# A nanobody interface on a TetR-family regulator

A helical tryptophan, with acidic and basic side chains nearby, marked the site examined on this TetR-family transcriptional regulator from Pseudomonadota. All structures and binding effects described here were computed, and only experiments could confirm them.

Target sequence: MSPTTARTRLTREESRAQTRERLVETAQQLFVSNGYGGASIRDIADKAGYSQGAFYSNFSSKEDVLLELLRRHMEAEATQLFKVMGNEQQEPGQMLAELEAWASTLNHDADWCMLSIELQLHANRSRSFAAEYRKVWNKHRSELGGVIGQLFGKLGRTPPAAPDELAAAFMALSHGLALQRMSTRPDPSGRLIMVFLRGLIAGAEAPGTAAAAPAGTPARAPTKRAPKAGR

Starting nanobody (VHH): QWQLVESGGGLVQAGGSLRLSCTASGFTVRIFTMGWYRQTAGNEREWVALIRVNDTPVYADSVKGRFTISRDNAKNTVYLQMNSLKPEDTAVYYCTARSGYFLSKRSLYWGQGTPVTVSS

Predicted starting complex, target first:
Amino acid sequence: MSPTTARTRLTREESRAQTRERLVETAQQLFVSNGYGGASIRDIADKAGYSQGAFYSNFSSKEDVLLELLRRHMEAEATQLFKVMGNEQQEPGQMLAELEAWASTLNHDADWCMLSIELQLHANRSRSFAAEYRKVWNKHRSELGGVIGQLFGKLGRTPPAAPDELAAAFMALSHGLALQRMSTRPDPSGRLIMVFLRGLIAGAEAPGTAAAAPAGTPARAPTKRAPKAGR
Amino acid sequence: QWQLVESGGGLVQAGGSLRLSCTASGFTVRIFTMGWYRQTAGNEREWVALIRVNDTPVYADSVKGRFTISRDNAKNTVYLQMNSLKPEDTAVYYCTARSGYFLSKRSLYWGQGTPVTVSS
């Protein structure tokens, strides 16, 4: 008998992890090729080589699979951005050029942004799913806040609002631009995000210049929450 | 401008080996998921391999165990080591870069391609 027939049998945990990975990979392929609505749980299970019962042992729904894909995408995005920020030997101009190259890929993310919006809509209709969705979303927002904090730190500037608030705003901008691109033909995505970012950087004060705050109102508590953005 | 330039293709006997290179300009490979697709005449481009930002490689079933993807950040270059080549590996090989986790063709930047021919 060949050595392959004597290989170690997978534990229950290892076998379920292998099945889970095949289901996620298969779901991703079907979501891309058939669209989210055009990929059924039966299709995913069949193409992965498993029963629908094996699917339900790993995921409660199609939405749970899409949420796992969201988690993986957001982790990859955060990893990319932390690598841009984390090269200590890089000049700030080179860092911004790398960031701009990264941002240009957002022009191609419309499919991803639409899938993310579908998850948001599902979360609005399901309290239990909403709790899991919020964990994924809030972790990503916090990671992007960390990226923004490092960006302003490397530029020697103070962020004009809490980094987590700026992160939420840029996430909203990215999703809104992607939605418009699908509806209105202009492709404003990554270039416009960089325009807004550069505007924030140019408007941010360097240390030692904030002492001349404008008169008229006490400046000790400028609104740190800008919920009027987009209204 | 972003450019991806493949090299290292050519003619090789079945069972042989070939190493493809992909050098990027206008951006750095270290912060993107990089990958390879291939295309035979009359068919759609098919995914072969990718290397994620965290350096985790992923392979199509048809090439697992024979192909190895790697990245050299200092040279801004991605490699595909192809061993135990078969005639069905004959294709034009394209280097790609992508921003996200998805394998959507719309999210890819493409090189011009390098032809590989495996003779029996």
């Amino acid at each position: 008998m060949s050595p392959t027939t004597a290989r170690t049998r997978l534990t229950r945990e290892e076998s379920r992890a292998q099945t889970r990975e095949r289901l996620v990979e298969t779901a991703q392929q079907l979501f891309v090729s058939n669209g989210y609505g055009g990929a059924s749980i039966r299709d995913i299970a069949d193409k992965a080589g498993y029963s629908q019962g094996a699917f339900y042992s790993n995921f409660s729904s199609k939405e749970d699979v899409l949420l796992e894909l969201l988690r993986r995408h957001m982790e990859a995005e955060a990893t990319q951005l932390f690598k841009v920020m984390g090269n200590e030997q890089q000049e700030p101009g080179q860092m911004l050029a790398e960031l701009e190259a990264w941002a240009s890929t957002l022009n191609h993310d419309a499919d991803w942004c639409m899938l993310s919006i579908e998850l948001q809509l599902h979360a609005n209709r399901s309290r239990s799913f909403a709790a899991e969705y919020r964990k994924v979303w809030n972790k990503h927002r916090s990671e992007l806040g960390g990226v923004i904090g490092q960006l302003f730190g490397k530029l020697g500037r103070t962020p004009p609002a809490a980094p987590d608030e700026l992160a939420a705003a840029f996430m909203a901008l990215s999703h809104g631009l992607a939605l418009q691109r699908m509806s209105t033909r202009p492709d404003p995505s990554g270039r416009l995000i960089m325009v807004f970012l550069r505007g924030l950087i140019a408007g941010a004060e360097a240390p030692g210049t904030a002492a001349a705050a404008p008169a008229g109102t006490p400046a000790r508590a400028p609104t740190k929450r800008a919920p009027k953005a987009g209204r | 401008q972003w450019q991806l330039v493949e090299s290292g293709g050519g003619l090789v006997q079945a069972g042989g080996s070939l190493r493809l290179s992909c050098t990027a300009s206008g951006f750095t490979v270290r912060i993107f998921t990089m990958g390879w697709y291939r295309q035979t005449a009359g068919n759609e481009r098919e995914w072969v391999a990718l290397i994620r930002v965290n350096d985790t490689p992923v392979y199509a079933d048809s090439v697992k165990g024979r192909f190895t993807i790697s990245r050299d950040n200092a040279k801004n270059t991605v490699y595909l080591q192809m061993n135990s080549l078969k005639p069905e590996d004959t294709a034009v090989y394209y280097c790609t870069a992508r921003s996200g986790y998805f394998l959507s063709k719309r999210s890819l930047y493409w090189g011009q391609g390098t032809p590989v021919t495996v003779s029996s």

Numbering is sequential along each chain rather than by an antibody scheme. Residues belong to the nanobody unless marked as the target's.

## CDR1 and CDR3 across the helices

Variant 1 combined F32I, S99N and L103T. F32 in CDR1 had rested against target W102 and T105, while in CDR3, S99 had touched target T105 and L103 target Q28. The set was predicted to destabilize the complex severely. No reliable binding mode emerged, and no single change could be blamed.

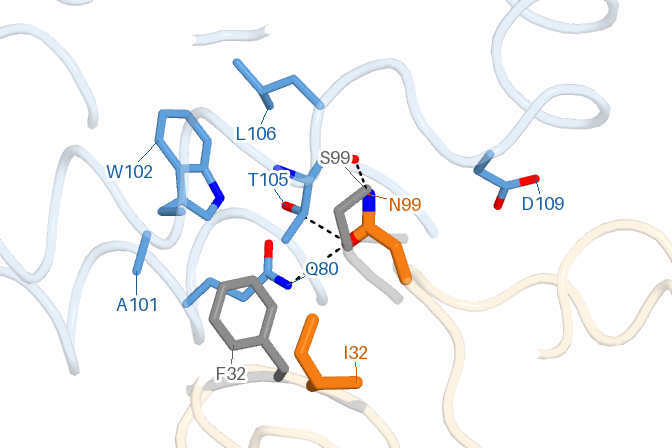
S99N and F32I near target Q80, W102 and T105, with old side chains in gray, new ones in orange and target residues in blue. Each close-up shows one of several predicted models, with close polar atoms joined by dashes; the text goes by what most predictions agree on, which may be fewer bonds.

Variant 2 carried R30L, Y101V and Y109T. R30 had formed a salt bridge with target E98 and hydrogen bonds with target K83. Y101 had lain against target Q28, L69, R72 and H73, hydrogen-bonding to the arginine, and Y109 had touched target H108. These changes were predicted to weaken binding greatly. The nanobody could not be placed with confidence, perhaps because charge pairing and aromatic surface were lost together.

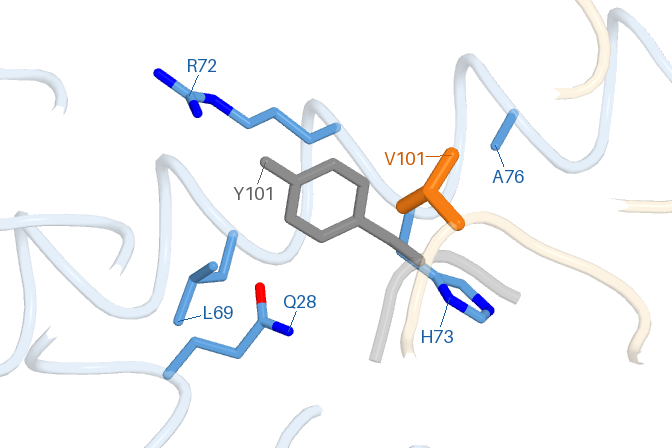
Y101V, laid onto the earlier design's pose, near target Q28, L69, R72 and H73.

Variant 3 changed two of the same residues, with R30E and Y101L, and added T28K, replacing a threonine hydrogen-bonded to target E98. It was predicted to be highly damaging. Its placement was uncertain, although repulsion between E30 and target E98 was a plausible contributor.

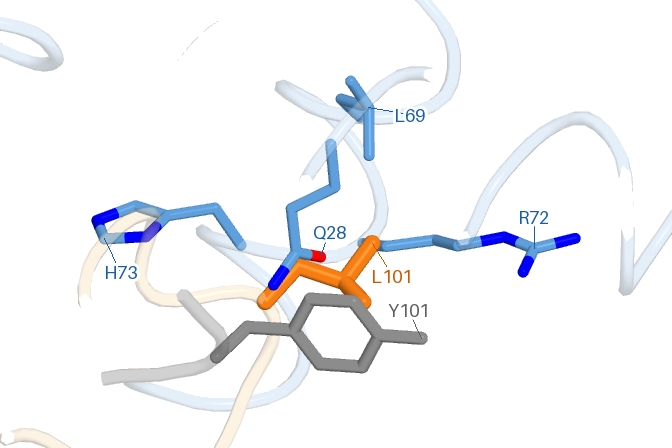
Y101L beside target Q28, L69, R72 and H73.

## Around target Q80, K83 and E98

Variant 4 altered both of those CDR1 partners of target E98, through T28S and R30N. It also included P57I, at a CDR2 position without steady contact, and R98Q, where the arginine had grazed target Q80. The combination was predicted to be tolerated, with no clear gain, and the starting design remained the running best. S28 kept a hydrogen bond to target E98, and the N30 backbone kept one to target K83. A new salt bridge from R52 to target E25 may have offset the one lost with R30.

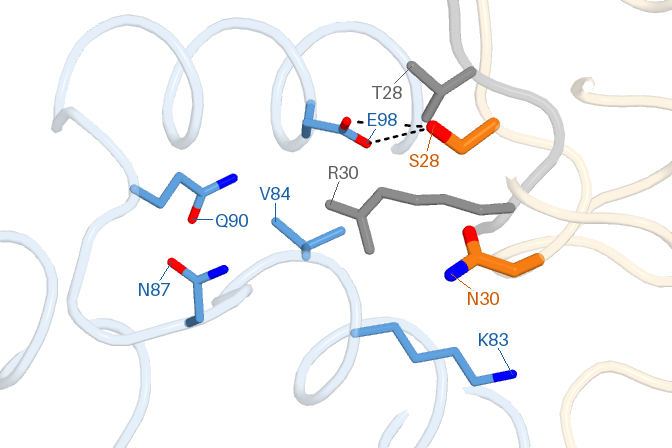
R30N and T28S near target K83 and E98.

Variant 5 made R30N alone, removing the arginine paired with target E98. This was predicted to weaken binding sharply, and no dependable complex was modelled. Its tolerance in variant 4 therefore appeared to rely on one or more accompanying changes.

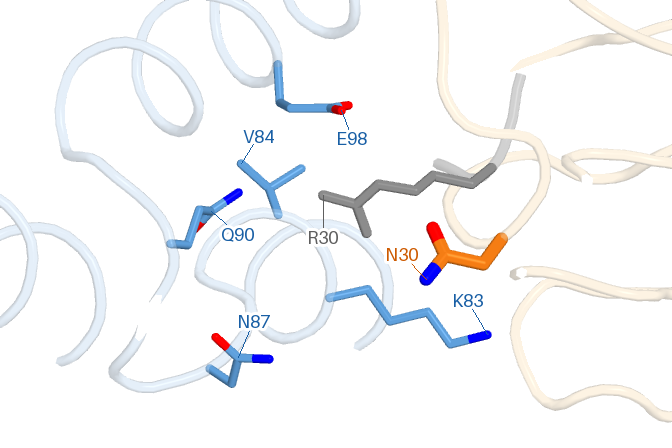
R30N near target K83, V84 and E98.

Variant 6 introduced G100Y at a CDR3 glycine with no steady target contact. The change was predicted to be very damaging. No convincing orientation was found; the ring may have lacked room, or the loop may have needed glycine's backbone freedom.

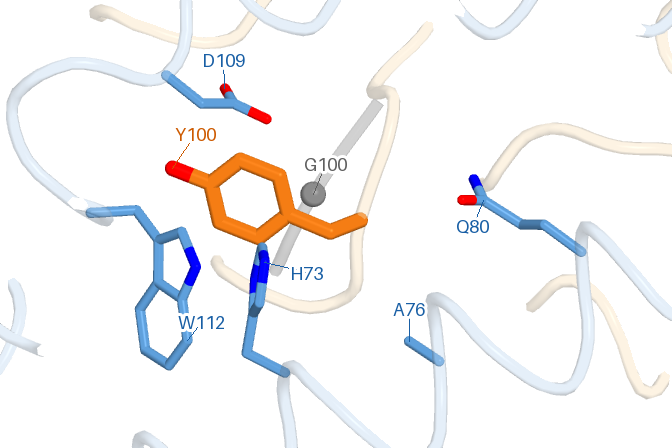
G100Y near target H73, A76, Q80 and W112.

Variant 7, R30G, deleted the side chain that had reached target K83 and E98. It was predicted to destabilize the complex greatly, leaving the binding mode unresolved. The starting interface again seemed to depend on this arginine unless something compensated.

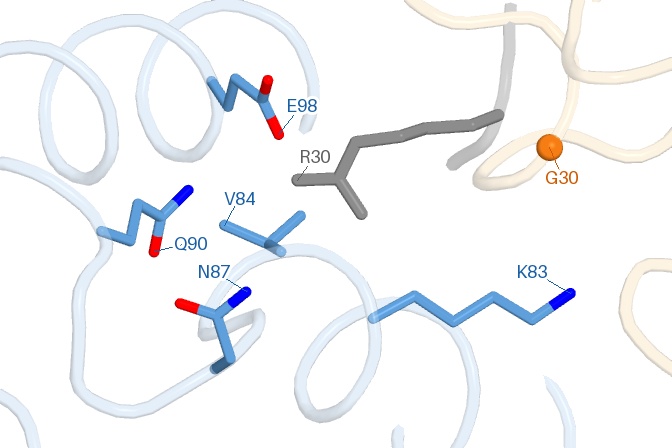
R30G near target K83, V84 and E98.

## The three CDRs and the acidic patches

Variant 8 brought together V58R, R98Q and S99N. V58 in CDR2 had made no steady contact, R98 had brushed target Q80, and S99 had rested on target T105. The set was predicted to strengthen binding and became the running best, with all three changes carried forward. R58 formed a salt bridge with target E25, and N99 hydrogen-bonded to target Q80, W102 and T105, as suits an amide that can both donate and accept. Either could have contributed, but neither was isolated.

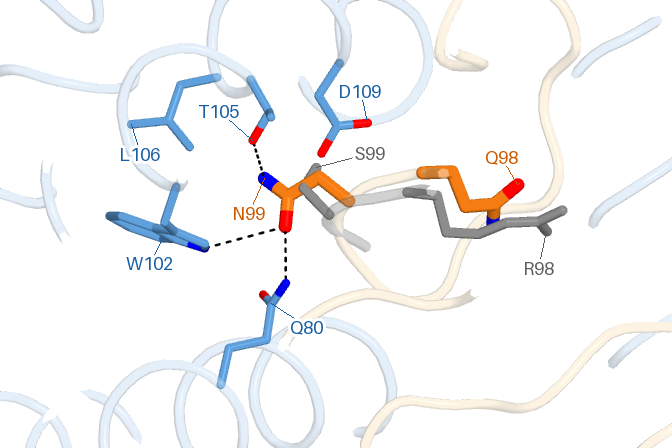
S99N and R98Q near target Q80, W102 and T105.

Variant 9 comprised D55S, F102T and S104R. D55 had grazed target K83, F102 had nestled against target Q28, L69, W112 and L115, and S104 had hydrogen-bonded to target D111. These changes were predicted to weaken binding severely. Without a trustworthy model the cause was unclear, though threonine would probably cover little of that largely nonpolar patch.

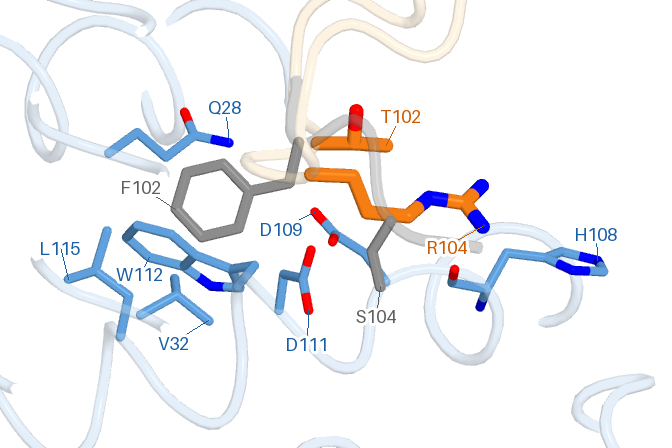
F102T and S104R near target Q28, D111, W112 and L115.

Variant 10 contained T28V, R30H, I31L and S104H. The three original CDR1 residues had all contacted target E98, and S104 had bonded to target D111. The variant was predicted to be strongly damaging. H104 kept its bond, but at target E98, V28 made only a glancing contact, H30 offered a hydrogen bond in place of the salt bridge, and L31 no longer packed. This looser hold, along with R71 approaching the like-charged target K83, probably contributed.

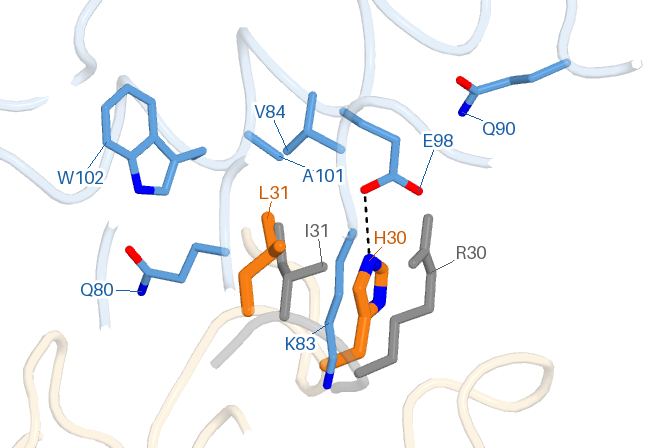
I31L and R30H near target Q80, K83, V84, E98 and W102.

Variant 11 made the single change L108G, at a CDR3 leucine with no steady target partner. It was predicted to stabilize the complex and was kept in the running best. G108 formed a backbone-to-backbone hydrogen bond with target H108, and F102 gained contact with target E21, although N99 lost its packing against target T105. Glycine may have let the main chain approach more closely.

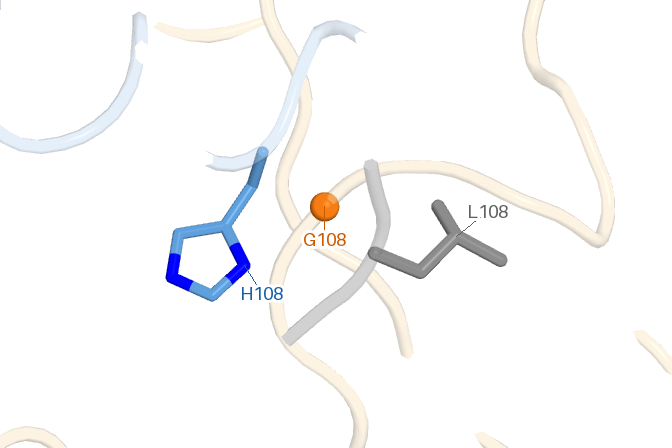
L108G beside target H108.

## The aromatic contacts and their polar neighbours

Variant 12 introduced Y101R, where the tyrosine had been hydrogen-bonded to target E21 and R72 and packed against the latter. The change was predicted to destabilize the complex drastically, and gave no reliable placement. A positive charge beside target R72 may have been unfavorable, and loss of the phenol ring would also fit the earlier valine and leucine variants.

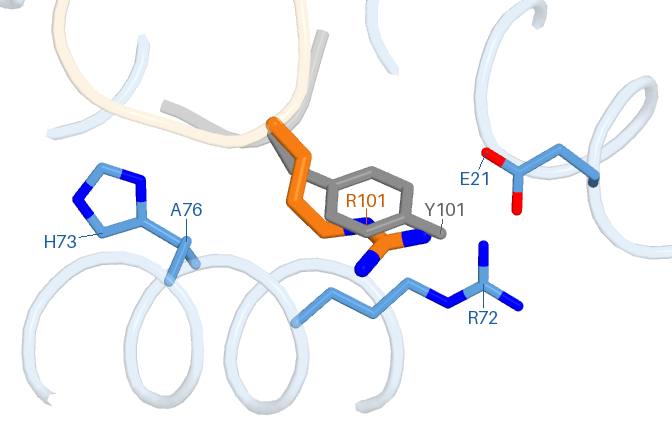
Y101R near target E21, R72, H73 and A76.

Variant 13 combined R30F, F32L, R52S and Y109D. R30 and R52 had formed salt bridges with target E98 and E21, respectively. F32 had touched target W102 and T105, and Y109 target T105 and H108. The set was predicted to weaken binding greatly. The nanobody shifted, both salt bridges vanished, and D109 only skimmed target S104. Because L32 kept its partners, the other losses offered the more evident explanation.

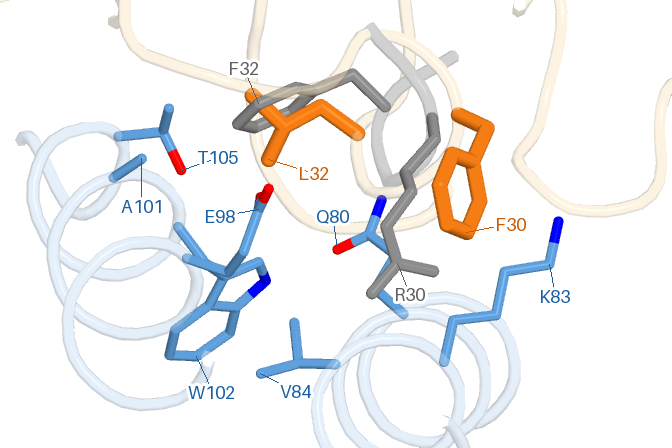
F32L and R30F near target K83, E98, W102 and T105.

Variant 14 carried F32Y, F102G, S104G and R106E. F32 had contacted target W102 and T105, and F102 by then lay against target E21, V24 and E25. S104 had grazed target D111, with which R106 had formed a salt bridge. The combination was predicted to be damaging. Y32 retained only target W102, G102 exchanged packing for a backbone hydrogen bond to target Q28, and E106 found no steady partner. Reduced packing and lost salt bridges, including that of R52 with target E21, were likely causes.

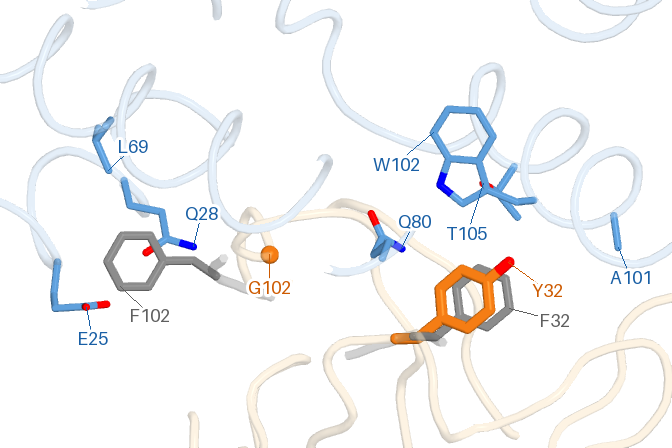
F32Y and F102G near target E25, Q28, W102 and T105.

Variant 15 consisted of R30G, N54D, R58I and L103R. R30 had paired with target E98 and R58 with target E21 and E25, whereas N54 and L103 had lacked steady contacts. These changes were predicted to weaken binding. R103 and R52 gained salt bridges to target E25, but apparently did not make up for those lost at positions 30, 58 and 106.

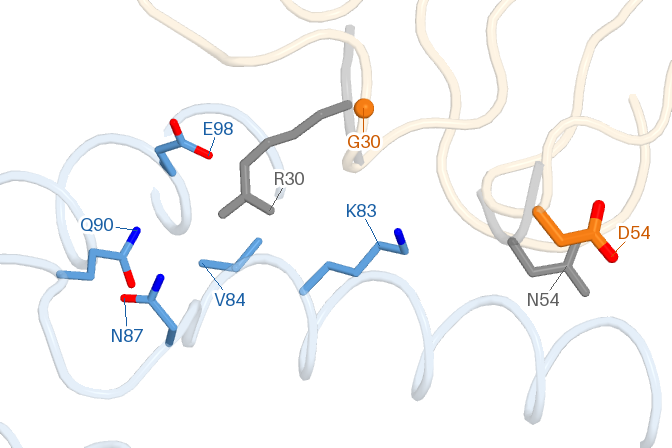
R30G and N54D, with target K83, V84 and E98.

Variant 16 combined T28S, R30N, T33N and S107G. T28 had leaned on target E98, R30 had engaged target K83 and E98, T33 had no steady contact, and S107 had hydrogen-bonded to the backbone of target H108. The set was predicted to be advantageous and became the running best. S28 hydrogen-bonded to target E98 through both backbone and side chain, while I31 and N99 gained packing against target W102. The other three new residues made only slight contacts, and some hydrogen bonds to target Q80 and K83 were lost. As in variant 4, S28 may have helped make R30 dispensable, although it was never tested alone.

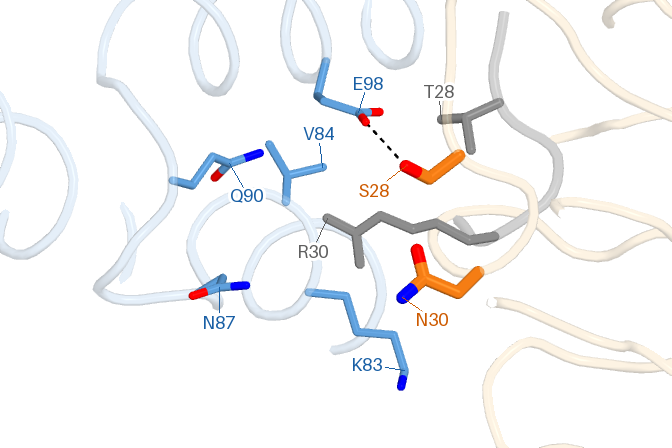
R30N and T28S beside target K83, V84 and E98.

## The whole interface

Variant 16 was the best design overall. Its accumulated changes (T28S, R30N, T33N, V58R, R98Q, S99N, S107G and L108G) were predicted to strengthen binding greatly over the start, with a confidently modelled interface.

Final sequence: QWQLVESGGGLVQAGGSLRLSCTASGFSVNIFNMGWYRQTAGNEREWVALIRVNDTPRYADSVKGRFTISRDNAKNTVYLQMNSLKPEDTAVYYCTAQNGYFLSKRGGYWGQGTPVTVSS

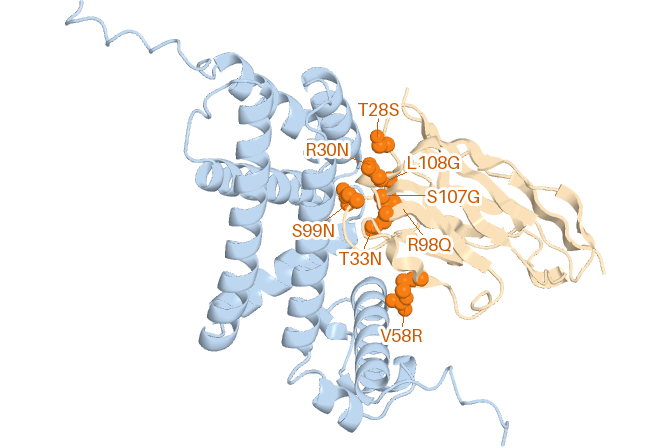
The final complex, with the target in pale blue, the nanobody in pale orange and side chains that differ from the start as orange spheres.

The predictions favored nonpolar I31 and F32 against target W102, with a compact amide at 99 hydrogen-bonding to target T105. They also favored aromatic CDR3 residues: Y101 at target R72, F102 at target Q28 and L69, and Y109 at target A101 and T105. The better designs paired R58 with target E21 and E25, and offered target E98 either a salt bridge from R30 or hydrogen bonds from S28. Glycine was preferred to the bulky alternatives at 100 and 108. The predictions argued against replacing Y101, shrinking F102, removing R30 without compensation, or introducing acidic residues on loops facing this acid-rich surface, although much of that evidence came from combined changes.